# Antibody mutations at a helical face of a WXG100 protein

The antibody Fv described here covers a helical surface of the WXG100 family type VII secretion target from Micrococcaceae. That surface joins stretches from near each end of the target chain and mixes charged, polar and hydrophobic side chains.

Target sequence: MFELSSLRFSVESYIHSVSAMVTDVEAAHAAVNRCQIPDWKGQAKRRYDAARDEASQTMYRTQQSLHDLLACASAALRAIEDQHVRQISGLDLTGVR

Starting antibody: VH: QVQLQESGPGLVKPSETLSLTCTVSGFSISEYYWHWVRQAPGKGLEWLGVIYGGVNTKYNTPFTSRLTISVDTSKNQFSLKLSSVTAADTAVYYCARSGFLAFDHWGQGTLVTVSS VL: EIVLTQSPDFQSVTPKEKVTITCRASQSVAFLLHWYQQKPDQSPKLLIKHISTLQSGIPSRFSGSGSGTDFTLTINSLEAEDAATYYCQQSQSSYSTFGQGTKLEIK

Predicted complex (target, then binder):
């Protein structure tokens, strides 16, 4: 059974892990967008550009999903705090638990 | 009540290692995030790094090669070592606790001067 | 790195007036933006966490608001003891950052 203190700590750590993933995907997205070959023409180039655009769109969608996950985790942290405040209000236990 | 108190030498010579300890009273160190923050004279707050779970650390990018943060759970303390210091490292050093991802408890701060 | 830019850097204000300090983040910090007060020769003190949650013992004339990347600290009727430097801080990243600070002085 998780204590409220341990649950808070886990969600805090989870938020930071997902935030690091956002940073990595943003870097990968920028790298994909920089993969342009000037002065190249023809059907092969058009296929290359289409594939790069598709990869860029996939990375954009991944970024949005990770931001949604951060929002959910943040709401969970807020809910844990509300429960913590209710417990403190019912019992005056000094020391952080 | 929770109290944080920095301790360590107030004067450090250039090129040597700055070493500080934060003593925590009022609860166990093992269930929170513990930070070091510094403030050069007349300047703003600069986050240095964090330790959590006893062993996990993150350091602000300029300090990754020089900074070590560690915990001694038996003494309920966490520590800062900053190697190869220069005059630019002169600052008031604060330890702080993070609860619900906000710095809700701070030490009094200790001035460390780097001078020959 | 998430950069926090405060505005203004400095403000001289009349007692009883309303003061507004802004903090702009270079990317979203969700609700994990906090405000600190630091008086001369003192440690920072947490005023408001999670955008708008006023900490125990902090006068109700302080309030916080905002969302996403734009945040505001408001002091609705400035008192002389509010002369201090104010910092915003984000903790969404494990690499926490502070704004550069806003110094308030009383006329």
């Amino acid at each position: 059974m998780f204590e409220l203190s341990s649950l808070r700590f886990s969600v805090e750590s989870y938020i930071h892990s997902v935030s690091a993933m956002v940073t990595d995907v943003e870097a990968a997205h920028a790298a994909v967008n920089r993969c342009q070959i000037p002065d190249w023409k023809g059907q092969a180039k058009r296929r290359y550009d289409a594939a790069r655009d598709e990869a860029s769109q996939t990375m954009y969608r991944t970024q949005q999903s990770l931001h949604d996950l951060l929002a959910c985790a943040s709401a969970a942290l807020r809910a844990i705090e509300d429960q913590h405040v209710r417990q403190i209000s019912g019992l005056d236990l000094t020391g952080v638990r | 009540q929770v109290q944080l108190q920095e301790s360590g030498p107030g004067l450090v010579k250039p090129s040597e290692t700055l070493s500080l300890t934060c003593t925590v009273s009022g609860f166990s160190i093992s269930e929170y995030y513990w930070h070091w923050v510094r403030q050069a004279p007349g300047k703003g707050l600069e986050w240095l790094g964090v330790i959590y779970g006893g062993v996990n650390t993150k350091y602000n990018t300029p300090f990754t090669s020089r900074l070590t943060i560690s915990v001694d759970t038996s003494k309920n303390q966490f520590s800062l070592k900053l190697s190869s210091v220069t005059a630019a490292d002169t600052a008031v050093y604060y330890c702080a606790r993070s609860g619900f991802l906000a710095f809700d408890h701070w030490g009094q701060g200790t001035l460390v001067t780097v001078s020959s | 790195e998430i950069v926090l830019t405060q505005s203004p850097d400095f403000q001289s204000v009349t007692p009883k007036e309303k003061v507004t300090i802004t903090c702009r983040a270079s990317q979203s910090v969700a609700f994990l933006l906090h405000w600190y007060q630091q008086k001369p020769d003192q440690s920072p003190k947490l005023l408001i966490k999670h955008i708008s949650t006023l900490q125990s013992g902090i006068p109700s004339r302080f309030s916080g608001s905002g969302s996403g990347t734009d945040f505001t600290l408001t002091i609705n009727s400035l008192e002389a003891e509010d002369a201090a430097t104010y910092y915003c801080q984000q903790s969404q990243s494990s690499y926490s950052t502070f704004g550069q600070g806003t110094k308030l002085e009383i006329k």

All structures and binding effects here are computed, not measured. Residues are numbered sequentially along each chain, not by an antibody scheme. Each step makes one mutation in the parent, the best-ranked design so far.

## Heavy-chain phenylalanine 100 to serine

What happens when serine replaces this CDR-H3 ring?

Prediction: Computed binding goes down, and the parent stays. Heavy-chain Phe100 lies against target Arg8, Leu77, Ile80, Glu81 and His84, and its backbone hydrogen-bonds to target Glu12. The variant cannot be placed reliably, but serine is probably too small to cover this patch.

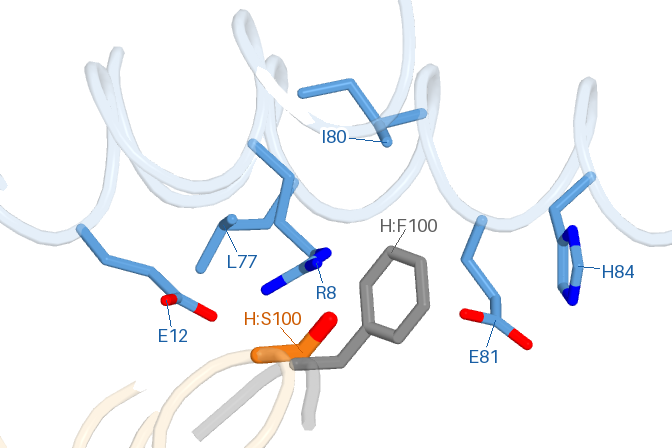
Heavy-chain phenylalanine 100 (gray) to serine (orange), with target Arg8, Glu12, Leu77, Ile80, Glu81 and His84 (blue). Throughout, dashed lines are the polar contacts of just the one model drawn; the text goes by what most predictions agree on, which may be fewer bonds.

## Heavy-chain arginine 97 to methionine

How does uncharged methionine fare at the base of CDR-H3?

Prediction: It ranks far lower and is dropped. Heavy-chain Arg97 has no lasting contact with the target, and the variant's placement is uncertain, so contacts do not explain the result. Arginine may support the loop's shape.

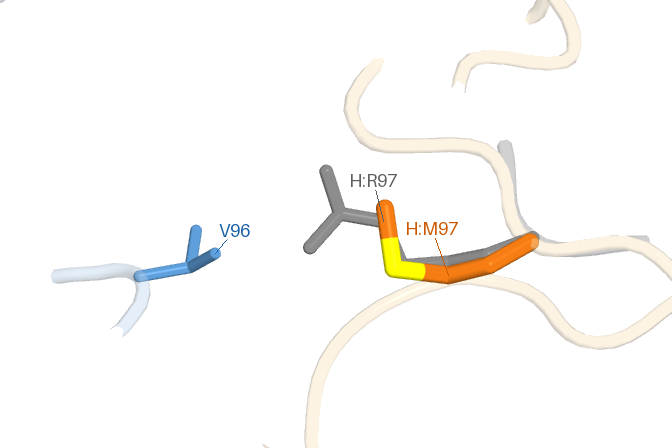
Heavy-chain arginine 97 to methionine, overlaid on the parent's pose, with target Val96.

## Light-chain histidine 50 to tyrosine

What does a larger ring do in CDR-L2?

Prediction: Tyrosine is strongly disfavored by the calculation, so histidine stays. Light-chain His50 hydrogen-bonds to target Glu81. The variant yields no dependable complex; the longer tyrosine may not fit the geometry of that bond.

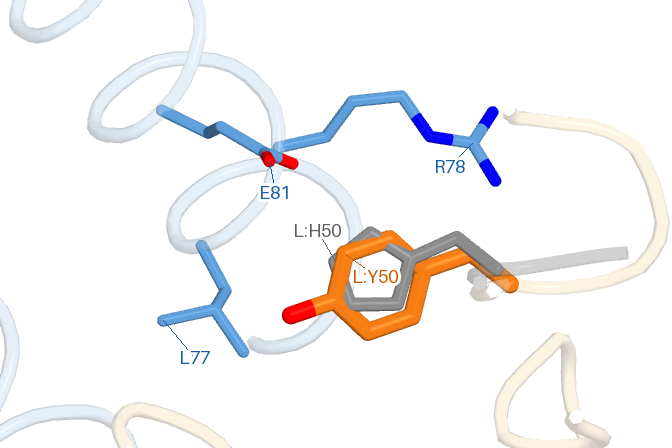
Light-chain histidine 50 to tyrosine, overlaid on the parent's pose, with target Leu77, Arg78 and Glu81.

## Light-chain phenylalanine 31 to arginine

What if arginine brings a positive charge to CDR-L1?

Prediction: The mutation is expected to reduce affinity greatly and is not kept. Light-chain Phe31 rests on target Ser74, Leu77 and Arg78. The variant's binding mode is unclear, but arginine plausibly suits the leucine poorly and repels the target's arginine.

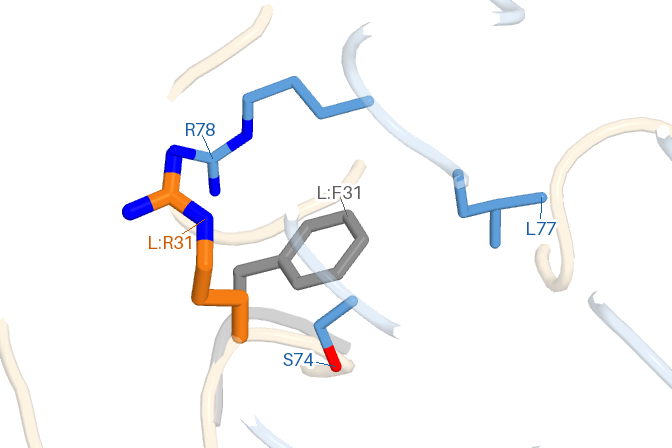
Light-chain phenylalanine 31 to arginine, overlaid on the parent's pose, with target Ser74, Leu77 and Arg78.

## Heavy-chain glycine 53 to asparagine

Does adding a side chain here in CDR-H2 matter?

Prediction: Predicted binding is essentially unchanged, and glycine remains. Heavy-chain Gly53 only grazes target Phe9, whereas asparagine settles against it. Meanwhile, hydrogen bonds from heavy-chain Tyr33 to the target Ser13 backbone and from the heavy-chain Leu101 backbone to target Glu12 disappear, perhaps cancelling the gain.

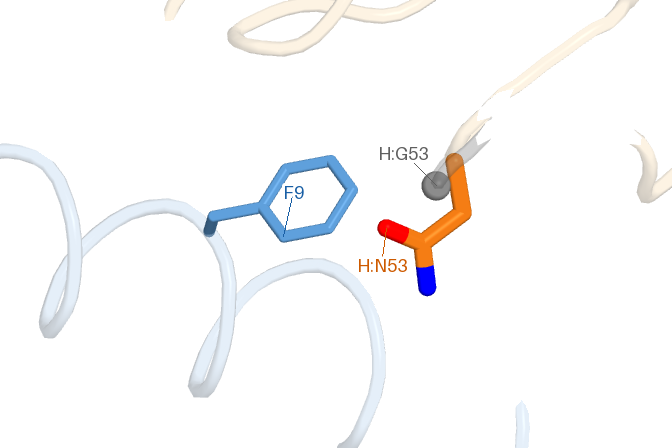
Heavy-chain glycine 53 to asparagine, with target Phe9.

## Heavy-chain glutamate 31 to tyrosine

How does trading an acid for a ring in CDR-H1 turn out?

Prediction: Computed binding goes down sharply, leaving the parent in place. Heavy-chain Glu31 hydrogen-bonds to target Arg8 through its backbone, which tyrosine could also do, so that contact offers little explanation. The variant has no trustworthy placement; lost charge attraction to the arginine is one possibility.

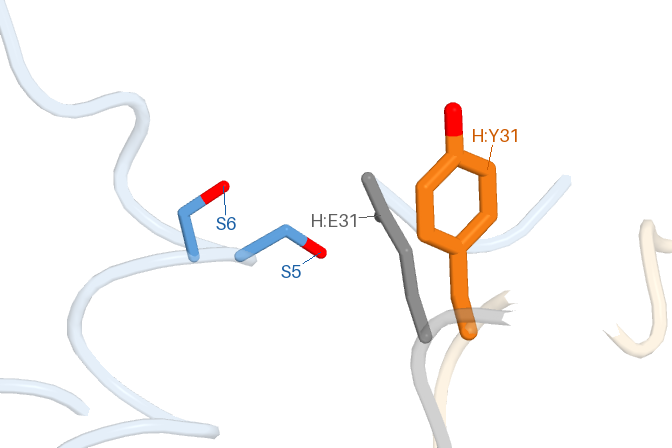
Heavy-chain glutamate 31 to tyrosine, overlaid on the parent's pose, with target Ser5 and Ser6.

## Heavy-chain tyrosine 32 to arginine

What about arginine at the next position?

Prediction: This variant ranks far lower and is set aside. Heavy-chain Tyr32 leans on target Arg8. The new arrangement is uncertain, but the mutation probably exchanges ring packing for repulsion between positive charges.

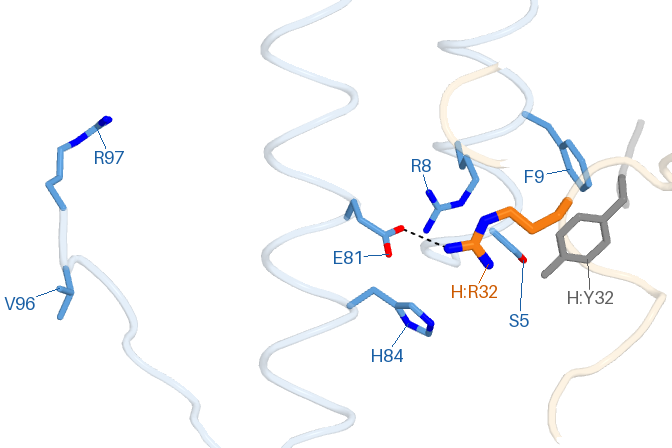
Heavy-chain tyrosine 32 to arginine, with target residues including Ser5, Arg8, Phe9, Glu81 and His84.

## Heavy-chain tyrosine 33 to tryptophan

What does a broader ring do in CDR-H1?

Prediction: Predicted binding is improved, and this variant becomes the parent. Heavy-chain Tyr33 touches target Phe9 and Glu12 and hydrogen-bonds to target Ser13. Tryptophan lies across target Phe9, Glu12, Ser13 and His16 and hydrogen-bonds to the glutamate instead. Wider coverage of the helix likely outweighs losing the serine bonds and the heavy-chain Leu101 backbone bond to target Glu12.

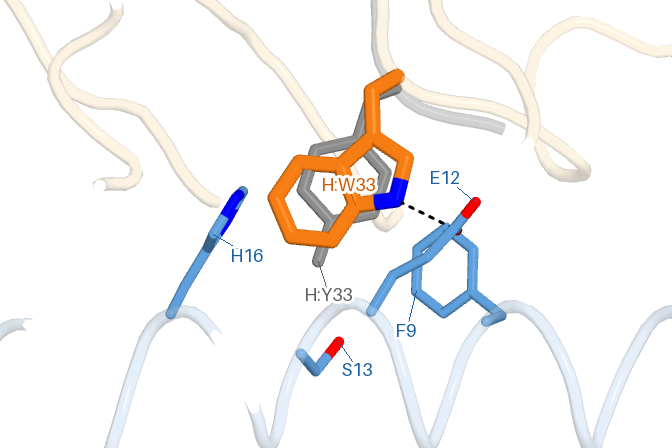
Heavy-chain tyrosine 33 to tryptophan, with target Phe9, Glu12, Ser13 and His16.

## Light-chain lysine 49 to arginine

Does the kind of positive side chain matter at this framework position?

Prediction: Arginine ranks about level with the parent, which keeps lysine. Both form a salt bridge with target Glu81. Arginine also presses against that glutamate, apparently adding little to the charge pairing.

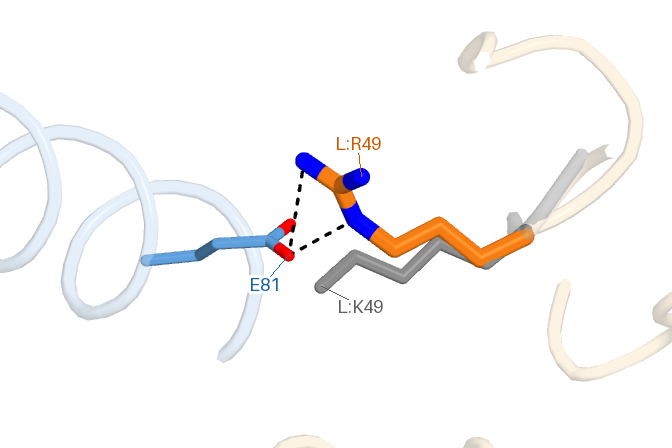
Light-chain lysine 49 to arginine, with target Glu81.

## Heavy-chain phenylalanine 100 to serine, with heavy-chain Trp33

How does this mutation behave in the current parent?

Prediction: Predicted binding is again reduced, so phenylalanine stays. Serine keeps the backbone bond to target Glu12, touches target Leu77 and hydrogen-bonds to target Glu81, while the light-chain Gln92 backbone gains a bond to target Ser19. These polar gains seem unable to replace the ring's packing against target Arg8, Ile80, Glu81 and His84.

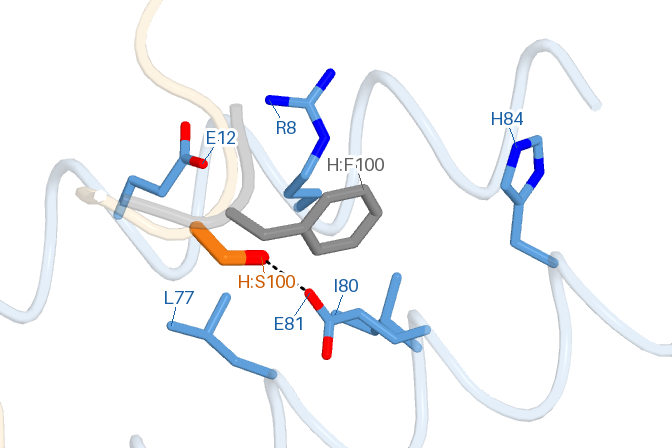
Heavy-chain phenylalanine 100 to serine, with target Arg8, Glu12, Leu77, Ile80, Glu81 and His84.

## Light-chain serine 91 to glutamate

What follows from a longer, acidic side chain in CDR-L3?

Prediction: Glutamate is expected to enhance affinity and is carried forward. It retains serine's backbone hydrogen bond to target His16 and adds packing against that residue. Elsewhere, heavy-chain Glu31 gains a hydrogen bond to target Ser5, and light-chain Ser93 gains a backbone bond to target Ser19 and contact with target Ala20. The benefit may therefore be spread across the interface.

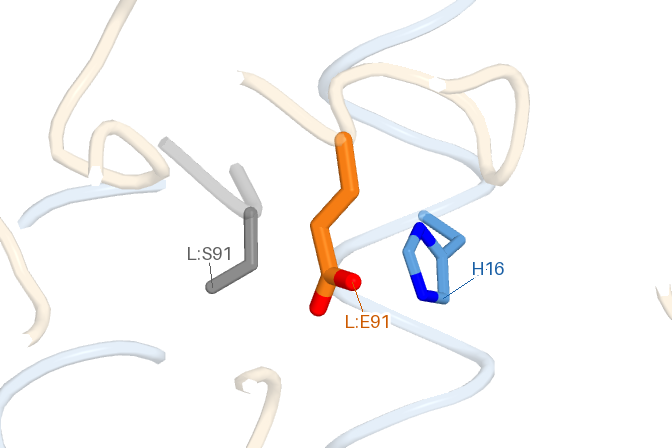
Light-chain serine 91 to glutamate, with target His16.

## Heavy-chain glycine 99 to asparagine

How does CDR-H3 respond to an added amide?

Prediction: Asparagine is disfavored by the calculation and is dropped. Heavy-chain Gly99 just brushes target Glu12. Asparagine hydrogen-bonds to target Arg8, and CDR-L3 gains bonds to target His16 and Ser19. However, heavy-chain Glu31, Phe100 and Leu101 lose their respective contacts with target Ser5, His84 and Leu77, suggesting that the side chain disturbs the loop's fit.

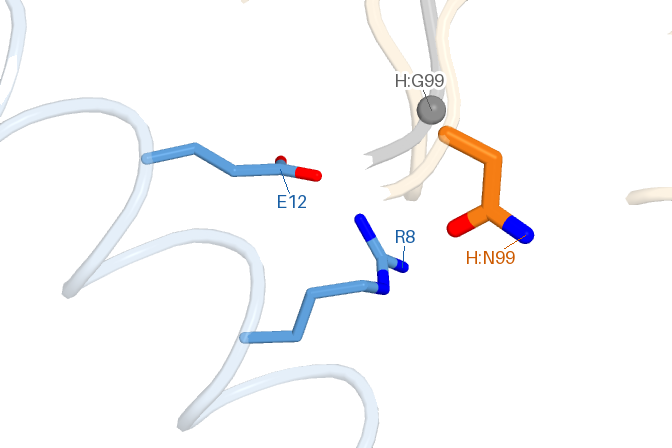
Heavy-chain glycine 99 to asparagine, with target Arg8 and Glu12.

## Light-chain serine 94 to tyrosine

What does a ring change at this CDR-L3 position?

Prediction: Computed binding holds about steady, and serine stays. Both residues touch target His16 and hydrogen-bond to it through their backbones. Tyrosine adds a bond to target Ser17, but light-chain Glu91 loses its packing against target His16, and light-chain Ser93 rearranges its bond to target Ser19. These changes may balance out.

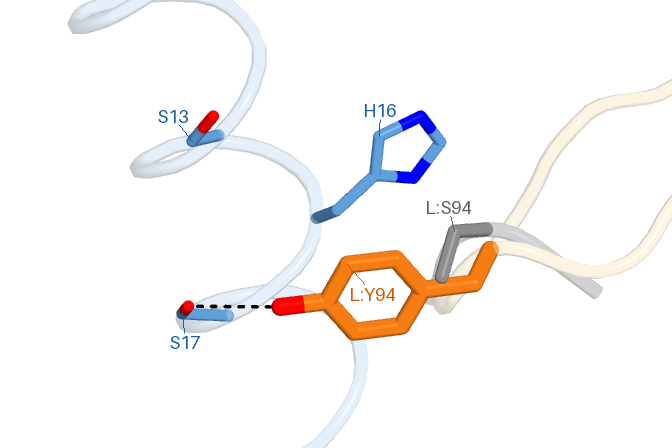
Light-chain serine 94 to tyrosine, with target Ser13, His16 and Ser17.

## Light-chain glutamine 92 to leucine

What if this polar side chain becomes hydrophobic?

Prediction: The variant ranks about the same and is not adopted. Leucine preserves glutamine's contact with target Ser19 but gives up its hydrogen bond to target Thr23, which suggests that bond contributes little.

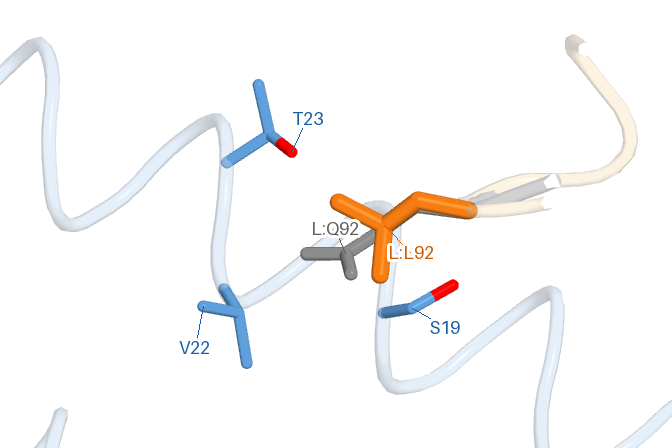
Light-chain glutamine 92 to leucine, with target Ser19, Val22 and Thr23.

## Light-chain serine 93 to glycine

What happens when this CDR-L3 side chain is removed?

Prediction: Computed binding goes up, and glycine joins the parent. The backbone hydrogen bond to target Ser19 persists, while contact with target Ala20 is lost. Contacts alone do not explain the gain; glycine may let the loop adopt a less strained shape.

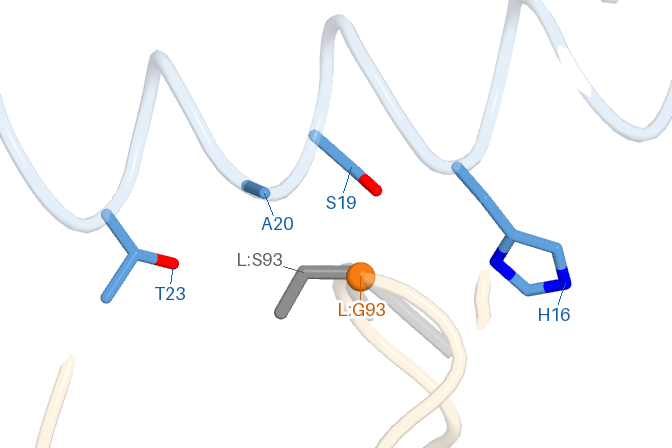
Light-chain serine 93 to glycine, with target His16, Ser19, Ala20 and Thr23.

## Light-chain serine 94 to glycine

How does glycine fare one position along?

Prediction: It ranks lower, so serine is retained. Light-chain Ser94 rests against target His16 and makes a backbone bond to it, whereas glycine hardly reaches it. The light-chain Gly93 backbone picks up a bond to that histidine, but heavy-chain Phe100 loses target His84, and heavy-chain Leu101 loses target His16 and Leu77. A side chain here, whether serine or tyrosine, may help seat both chains.

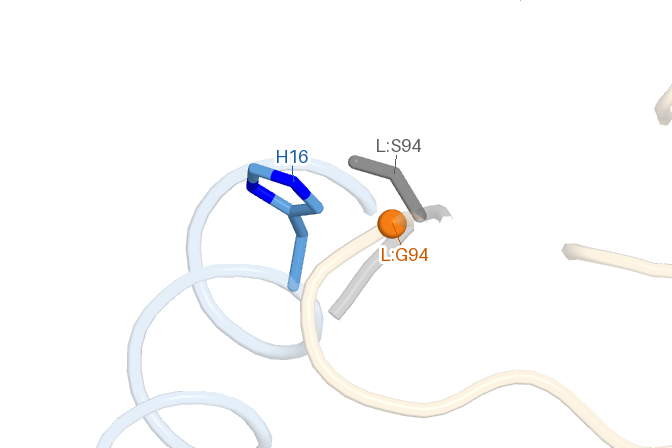
Light-chain serine 94 to glycine, with target His16.

## Which design ranks highest?

The best design combines heavy-chain tyrosine 33 to tryptophan, light-chain serine 91 to glutamate and light-chain serine 93 to glycine. It ranks far higher than the start, and its interface is predicted with confidence.

Final antibody: VH: QVQLQESGPGLVKPSETLSLTCTVSGFSISEYWWHWVRQAPGKGLEWLGVIYGGVNTKYNTPFTSRLTISVDTSKNQFSLKLSSVTAADTAVYYCARSGFLAFDHWGQGTLVTVSS VL: EIVLTQSPDFQSVTPKEKVTITCRASQSVAFLLHWYQQKPDQSPKLLIKHISTLQSGIPSRFSGSGSGTDFTLTINSLEAEDAATYYCQQEQGSYSTFGQGTKLEIK

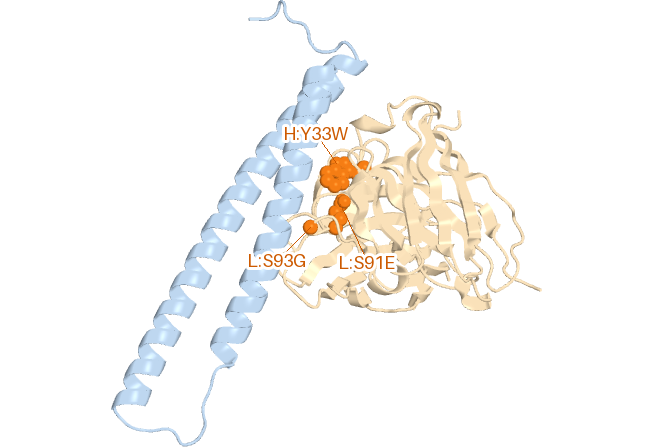
The final complex, with the target pale blue, the antibody pale orange and side chains that differ from the start as orange spheres.

## What does this target want from a binder?

The predictions favor broad rings laid against the helices: heavy-chain Trp33 over target Phe9, Glu12, Ser13 and His16, and heavy-chain Phe100 spanning target Arg8 and the patch around target Leu77 and His84, with heavy-chain Leu101 alongside. They also favor keeping heavy-chain Glu31 and Tyr32 by target Arg8, and light-chain Phe31 by target Ile15 and Ser74.

In the models, target Glu81 pairs with light-chain His50 and either lysine or arginine at light-chain position 49. Around target His16 and Ser19, the preferred light-chain loop has glutamate at 91, glycine at 93 and a side chain at 94.

The calculations argue against putting arginine in place of rings beside the target's arginines, swapping light-chain His50 for tyrosine, shrinking heavy-chain Phe100, or disturbing heavy-chain Arg97 and Gly99. An added hydrogen bond brings no predicted gain in the steps where existing packing is lost.